# Fitting a nanobody to a bacterial zinc ribbon protein

The surface this nanobody covers is part loop and part helix. A loop near the target's N terminus presents cysteine, methionine and proline alongside acidic side chains. The helices add tyrosines, polar serine and glutamine, and a stretch rich in alanine and leucine. The target is a putative zinc ribbon domain-containing protein from bacteria.

Target sequence: MADKCPSCGSCGMPLEKPEDFALGDVTRAYCRYCTDARGELLPYEQVLETNTRYYVQSQGITPDAATRLAQALLADMPAWRGRH

Starting nanobody (VHH): EVQLLESGGGEVQPGGSLRLSCAASGFTLSDYLTSWYRQAPGKQREWVSTILRSGSTVYAESVKGRFTISRDNAKNTLYLQMSSLRAEDTAVYYCAKQRRPFGALDGNPEENLYWGQGTLVTVKP

Predicted starting complex, target first:
């Protein structure tokens, strides 16, 4: 892992506290936001939609630009790398 | 304590260039999404560019091809190289650290962004 702070393998969110992890389980690779109630990784399209909605709501950017940003972020992640 | 200190702003002629710097302390810059935003007087905050942990970059359409975001991990510093500046680029520029991509799940998304104090860029008419 990175020297100081693990990150979600799906969205890159820093995992700073146990509650950031799926199911509060620090051995898991993904954050609570990218997983369902059973701790399983959500489908790519759902993760993409959530990240796109966040950028549109919080950053005031167009839906097309938000999609590009979310796609670029996810494409770098272990969960999605190679799934072009 | 987390701090973001922007510098490099100033007055420039149309078509000119400036390089903005953002010195980060209290956290490792490459562990987060880090971005540049700007705010012109009387207008809402506008996203400019983001650099991902991997080093991949994304730009707002209005600055694509003219601005370049980069970082120097050894100096823990974020940069924005601006060229072909126009009057509409006049604004206070802020660097930002973003902790959570899904801030809406826990409340107001703006509560999860940390801002510097900004550096003013003025492009003369």
């Amino acid at each position: 892992m990175a020297d100081k702070c693990p990150s979600c393998g799906s969205c890159g969110m820093p995992l700073e506290k146990p509650e950031d992890f799926a199911l509060g389980d620090v051995t898991r690779a993904y954050c609570r936001y990218c997983t369902d109630a059973r701790g399983e990784l959500l489908p790519y399209e759902q993760v993409l939609e959530t990240n796109t909605r966040y950028y549109v709501q919080s950053q005031g950017i167009t839906p097309d630009a938000a999609t590009r940003l979310a796609q670029a972020l996810l494409a770098d992640m272990p969960a999605w790398r190679g799934r072009h | 304590e987390v701090q973001l200190l922007e510098s490099g702003g100033g007055e420039v002629q149309p078509g000119g260039s400036l390089r903005l710097s953002c010195a980060a302390s209290g956290f490792t810059l490459s562990d987060y999404l880090t971005s540049w935003y700007r705010q012109a007087p009387g207008k809402q905050r506008e996203w400019v560019s983001t650099i991902l942990r991997s080093g991949s970059t994304v730009y707002a359409e209005s600055v694509k091809g003219r601005f370049t975001i980069s970082r120097d991990n050894a100096k823990n510093t974020l940069y924005l190289q601006m060229s072909s500046l126009r009057a509409e680029d006049t604004a206070v520029y802020y660097c930002a650290k973003q902790r959570r991509p899904f801030g809406a799940l826990d409340g107001n998304p703006e509560e999860n962004l940390y801002w510097g104090q900004g550096t003013l860029v003025t492009v003369k008419p």

All structures and binding outcomes here are computational predictions, and none comes from an assay. Numbering runs sequentially along each chain, without an antibody scheme.

At the start, the binder's CDR3 lies against target Cys11, Met13, Tyr33 and Tyr54, while CDR2 covers target Leu69, Ala72 and Leu73. In the binder's framework, Tyr37 hydrogen-bonds to target Gln59, and Trp47 rests on target Ile61, Ala65 and Leu69. Each candidate is built from, and compared with, the best design so far, called the working design.

## L29I/D31N/R99K

Binding-wise, the L29I/D31N/R99K variant is predicted to be essentially unchanged. Binder position 29 makes no lasting contact either way, and Asn31 gains a hydrogen bond to the backbone of target Asp3. Binder Lys99 lacks the arginine's salt bridges to target Glu16 and Asp20, but also escapes the like charge of target Lys17. These effects may cancel.

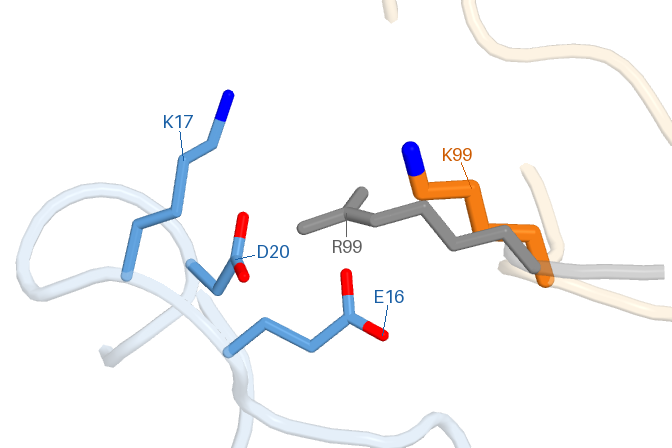
R99K near target Glu16, Lys17 and Asp20, with the old side chain gray, the new one orange and target residues blue. Dashes in these pictures mark polar contacts in a single prediction; only those that persist from model to model count as bonds in the text.

## L105F

For the L105F variant, predicted affinity stays level. The binder's leucine only grazes target Tyr33, whereas phenylalanine rests on target Gln57. Losses elsewhere, including binder Tyr32's hydrogen bond to target Glu16, may offset this gain.

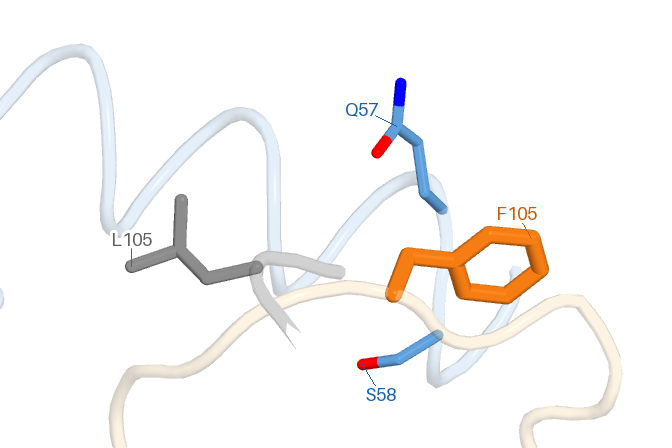
L105F beside target Gln57 and Ser58, with the old binder overlaid on the new pose.

## T50F/V58A/A104V

For binding to the target, T50F/V58A/A104V is computed to be harmful. Binder Thr50 and Val58 both lie against target Leu69, and binder Ala104 brushes target Tyr54. Enlarging one partner of that leucine while shrinking the other could spoil the fit, but the candidate cannot be placed reliably enough to tell.

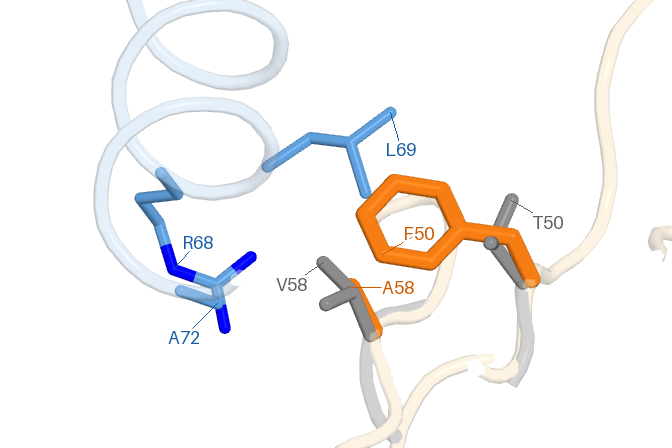
T50F and V58A laid onto the earlier pose, near target Arg68, Leu69 and Ala72.

## Y32V/V58W/F102V

Against the working design, Y32V/V58W/F102V likely loses on predicted binding. It removes two binder rings: Tyr32, which meets target Pro14 and Glu16, and Phe102, which sits among target Cys11, Tyr33, Cys34, Thr50 and Asn51. It also puts a bulky tryptophan where valine meets target Leu69. Its pose is uncertain, and any of these changes could be responsible.

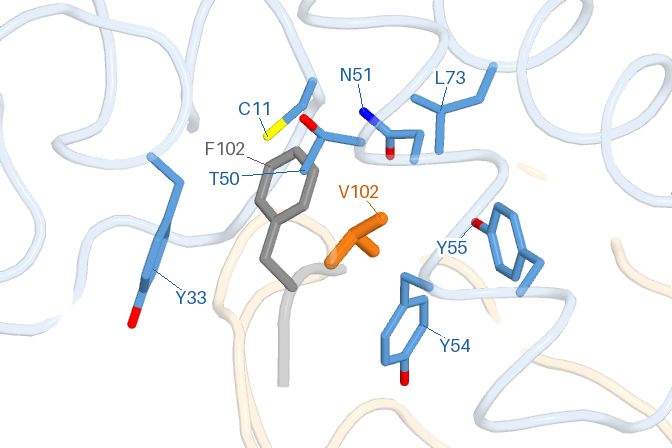
F102V laid onto the earlier pose, near target Cys11, Tyr33, Thr50 and Asn51.

## D31E/Q98R

What is modeled here is D31E/Q98R, and it appears to impair binding. Binder Asp31 has little contact to lose, but binder Gln98 hydrogen-bonds to target Tyr54 and Gln59. A longer, charged arginine may fit poorly among those neutral partners, though no dependable pose confirms this.

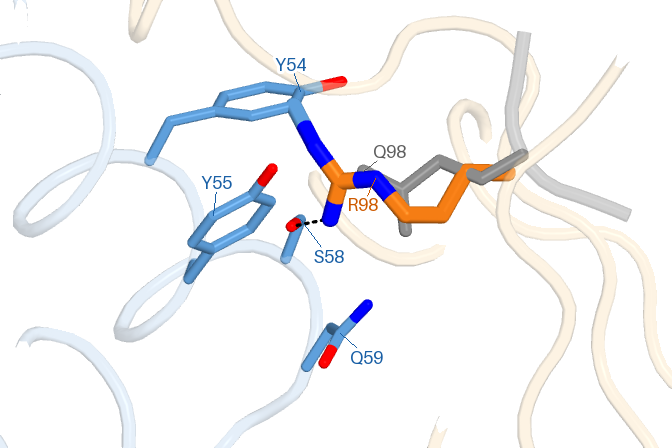
Q98R near target Tyr54, Tyr55, Ser58 and Gln59.

## R53L/P101L/L105I

When R53L/P101L/L105I is modeled, the complex is about as stable as before. Binder position 53 gives up its hydrogen bond to target Ser7, position 101 exchanges target Cys11 and Met13 for Pro14, and position 105 stays peripheral. A new salt bridge from binder Glu61 to target Arg68 may help compensate.

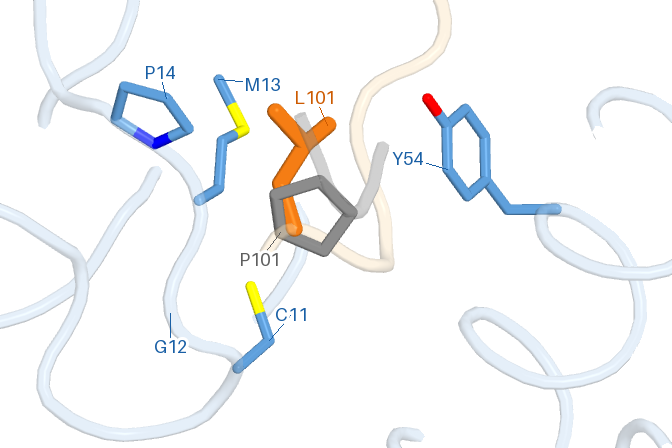
P101L near target Cys11, Met13 and Pro14, with the old binder overlaid on the new pose.

## L105Q

In predicted binding, the L105Q variant is unchanged. A glancing contact with target Tyr33 becomes one with target Tyr54. Binder position 105 accepts polar and hydrophobic residues alike, suggesting that little depends on it.

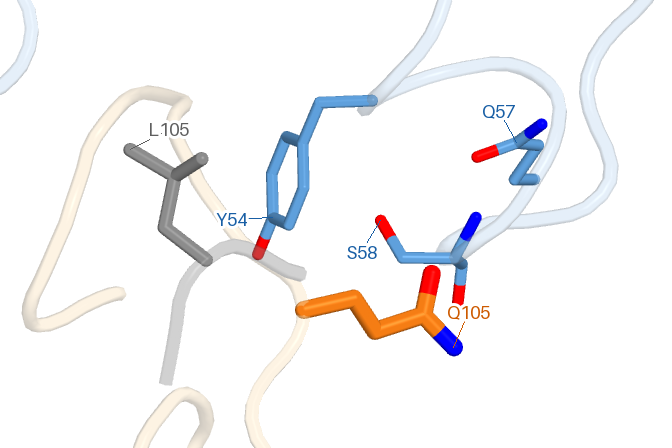
L105Q near target Tyr54, Gln57 and Ser58, with the old binder overlaid on the new pose.

## V58L

With V58L, computed affinity holds steady. The longer binder side chain keeps target Leu69 and also reaches Ala72 and Leu73 on that helix. Meanwhile binder Gln98 loses its hydrogen bond to target Tyr54, which may cancel the extra packing.

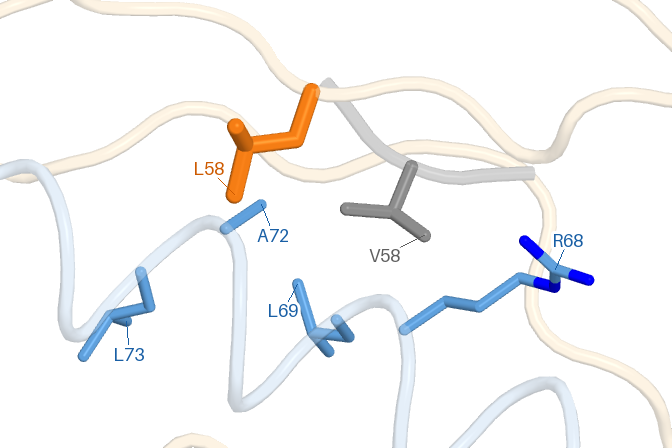
V58L beside target Arg68, Leu69, Ala72 and Leu73.

## F102N

F102N is predicted to be inconsequential for binding. Asparagine retains the ring's contacts with target Cys11 and Asn51 but drops those with target Tyr33, Cys34 and Thr50. Binder Arg100 gains a hydrogen bond to target Tyr33, perhaps making up the difference. The starting sequence remains the working design.

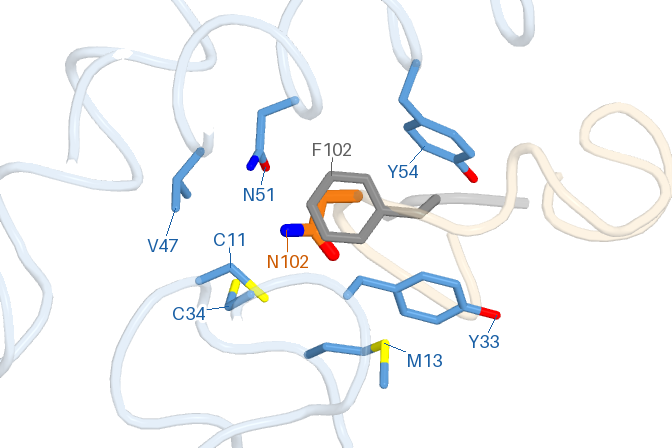
F102N among target Cys11, Tyr33, Cys34 and Asn51.

## P101F/L113N

Against the working design, P101F/L113N likely wins on predicted binding, and both changes are carried forward. Binder Leu113 hardly reaches target Gln59, whereas asparagine hydrogen-bonds to it, a natural pairing of amides. Binder Pro109 also settles against that glutamine, and binder Asn112 bonds to the backbone of target Ser58, although binder Gln98 loses its bond to target Gln59.

Binder Phe101 trades proline's packing on target Cys11 and Met13 for light contacts with target Met13, Asp20, Tyr33 and Tyr54. The rearranged polar network is a plausible explanation, but neither change is tested alone.

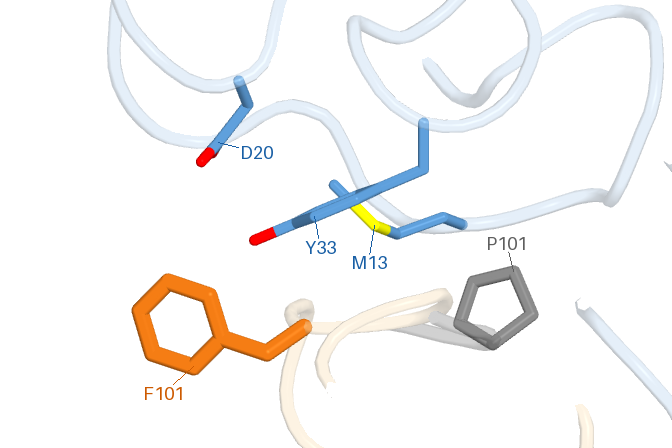
P101F near target Met13, Asp20 and Tyr33, with the old binder overlaid on the new pose.

## R100H

R100H, as modeled, appears to weaken binding. In the working design, binder Arg100 forms salt bridges with target Glu16 and Asp20. Histidine is shorter and mostly uncharged, and it ends up against target Leu73 as the pose shifts. This suggests that the arginine helps anchor CDR3 at the acidic patch.

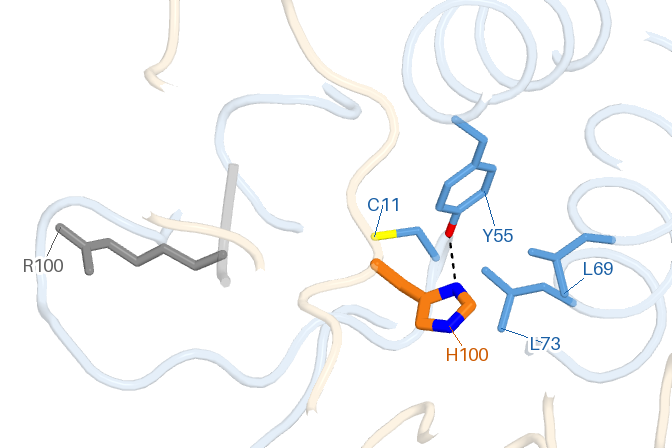
R100H near target Tyr55, Leu69 and Leu73, with the old binder overlaid on the new pose.

## L52Y/R100E

When L52Y/R100E is modeled, the complex is greatly destabilized. Glutamate at binder position 100 would face the like charges of target Glu16 and Asp20. Tyrosine may also be too large where binder Leu52 meets target Ala72. With no trustworthy pose, both explanations remain inferences.

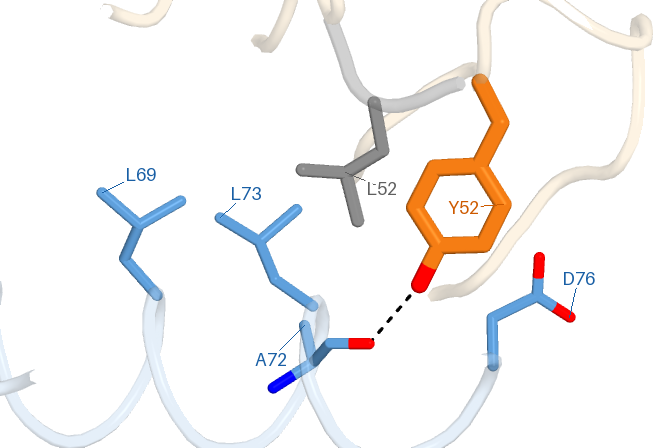
L52Y near target Leu69, Ala72, Leu73 and Asp76.

## L33I/L52G/N112R

Binding-wise, L33I/L52G/N112R is predicted to be impaired. Binder Leu33 only skims target Tyr55 and Leu73. Glycine removes the side chain covering target Ala72, and arginine replaces an asparagine bonded to the backbone of target Ser58. Either loss could matter, but the candidate's placement is unresolved.

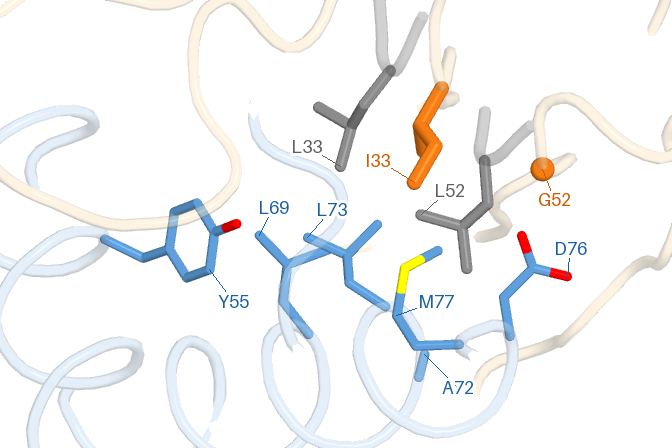
L52G and L33I near target Tyr55, Leu69, Ala72 and Leu73.

## S54K

For the S54K variant, expected affinity stays level. Binder Ser54 hydrogen-bonds to target Asp76, while lysine loses that bond and approaches the positive target Arg81. Both look unfavorable, so the contacts do not explain the tie.

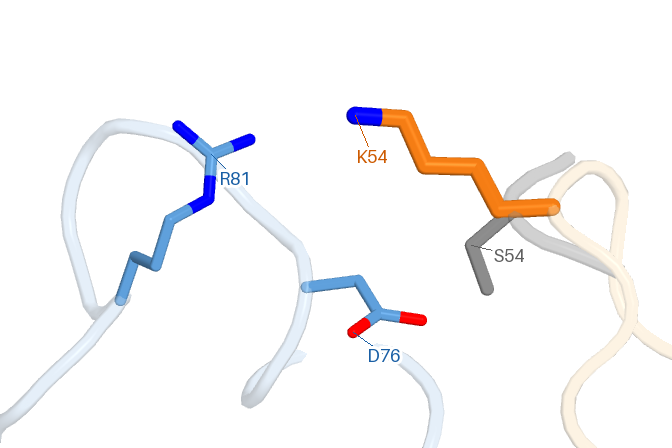
S54K near target Asp76 and Arg81.

## L52I

L52I is computed to be beneficial for binding and joins the working design. The binder's leucine touches target Ala72, whereas isoleucine engages the larger target Leu69 and Leu73. Branching closer to the backbone may suit this hydrophobic helix face better.

Elsewhere, binder Leu33 gains contact with target Gln59, and binder Trp47 with target Gly60 and Thr62. The improvement comes despite lost hydrogen bonds from binder Ser54 and Asn112.

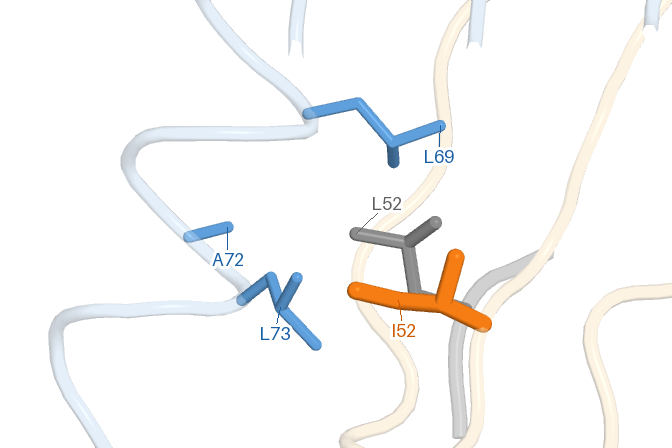
L52I beside target Leu69, Ala72 and Leu73, with the old binder overlaid on the new pose.

## G103M/G107D

Against the working design, G103M/G107D likely loses on modeled binding. Binder Met103 lies on target Tyr33 and Thr50, where glycine makes little contact. Binder position 107 stays at the fringe of target Gln57, and binder Trp47 loses target Gly60. Aspartate might restrict the loop or bring an unhelpful charge, but the contacts show no clear cause.

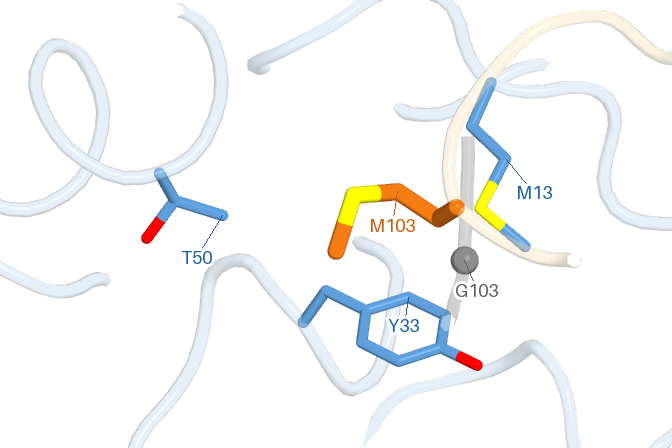
G103M near target Met13, Tyr33 and Thr50.

## P109Y/N113S

The modeled changes are P109Y/N113S, and they appear to impair binding severely. Binder Pro109 rests on target Ser58 and Gln59, and binder Asn113 hydrogen-bonds to the latter. Neither replacement holds a steady contact, and the pose moves. Tyrosine may be too bulky for the proline's place, and serine too short to reach the glutamine.

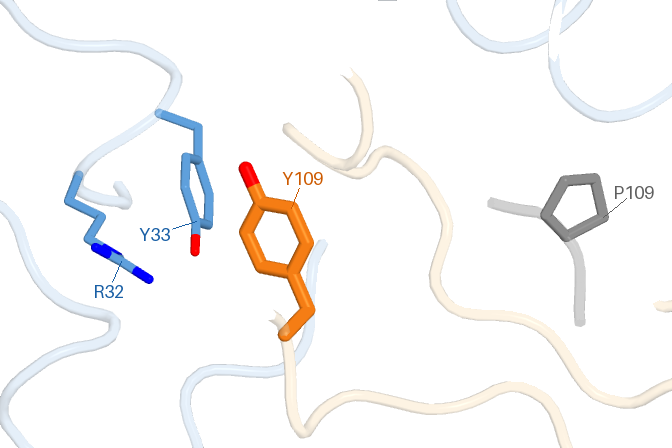
P109Y with target Arg32 and Tyr33, the old binder overlaid on the new pose.

## G103M

When G103M is modeled alone, the stability of the complex is essentially unaffected, and the change is not kept. Methionine turns a faint touch on target Tyr33 into packing, while binder Thr50 loses target Leu69. This tie suggests that G107D, alone or in combination, accounts for the loss with G103M/G107D.

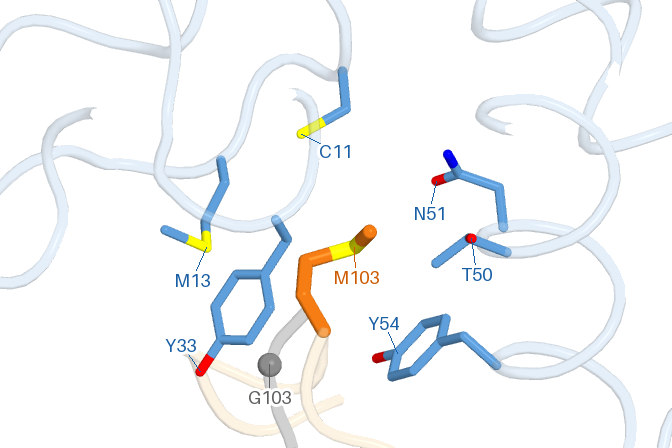
G103M among target Cys11, Tyr33, Thr50 and Tyr54.

## V58F/Q98M/G103M

Binding-wise, V58F/Q98M/G103M is predicted to be improved, and all three changes are kept. Binder Phe58 covers target Arg68 and Leu69, where valine meets target Ala65 and Leu69. Binder Met98 lies against target Gln59, which the glutamine it replaces only grazes. Binder Met103 now nestles among target Cys11, Tyr33, Thr50 and Tyr54, an aromatic-rich setting that suits a flexible, sulfur-containing chain.

Binder Arg100 also regains a salt bridge to target Glu16. Since G103M alone ties, the gain probably needs at least one of its companions.

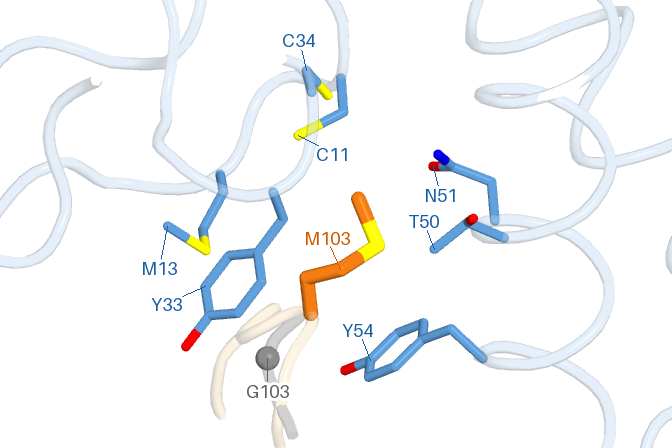
G103M surrounded by target Cys11, Met13, Tyr33, Thr50 and Tyr54.

## The final design: L52I/V58F/Q98M/P101F/G103M/L113N

The best design overall is: EVQLLESGGGEVQPGGSLRLSCAASGFTLSDYLTSWYRQAPGKQREWVSTIIRSGSTFYAESVKGRFTISRDNAKNTLYLQMSSLRAEDTAVYYCAKMRRFFMALDGNPEENNYWGQGTLVTVKP

It is predicted to bind far better than the starting nanobody, with moderate confidence in the modeled interface.

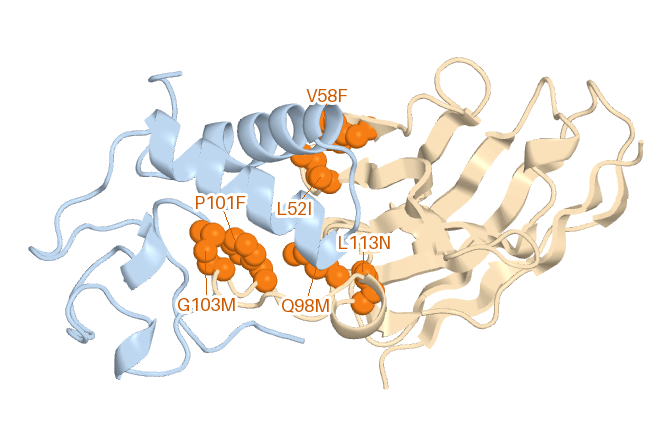
The whole final complex, with the target pale blue, the binder pale orange and side chains that differ from the start as orange spheres.

## What this target wants from a binder

On the helix bearing target Leu69 and Leu73, the predictions favor hydrophobic side chains of a particular shape. Binder Ile52 is the only gain traced to a single change, and it works alongside binder Leu33, Trp47, Thr50 and Phe58. Glycine or tyrosine at binder position 52, and alanine or tryptophan at 58, appear only in losing combinations.

Around target Ser58 and Gln59, they favor uncharged hydrogen-bond partners and close packing, supplied by binder Tyr37, Asn113, Met98, Pro109 and Asn112. Over target Cys11, Met13, Tyr33 and Tyr54, they favor aromatic and flexible nonpolar residues, as in binder Phe101 and Met103, though both arrive with other changes. Near target Glu16, they favor the long, positive side chain of binder Arg100.

Binder positions 54 and 105 seem tolerant. The predictions argue most clearly against removing or reversing the charge at binder position 100, and against replacing binder Pro109 and Asn113 together. More tentatively, they disfavor new charges at binder positions 98, 107 and 112.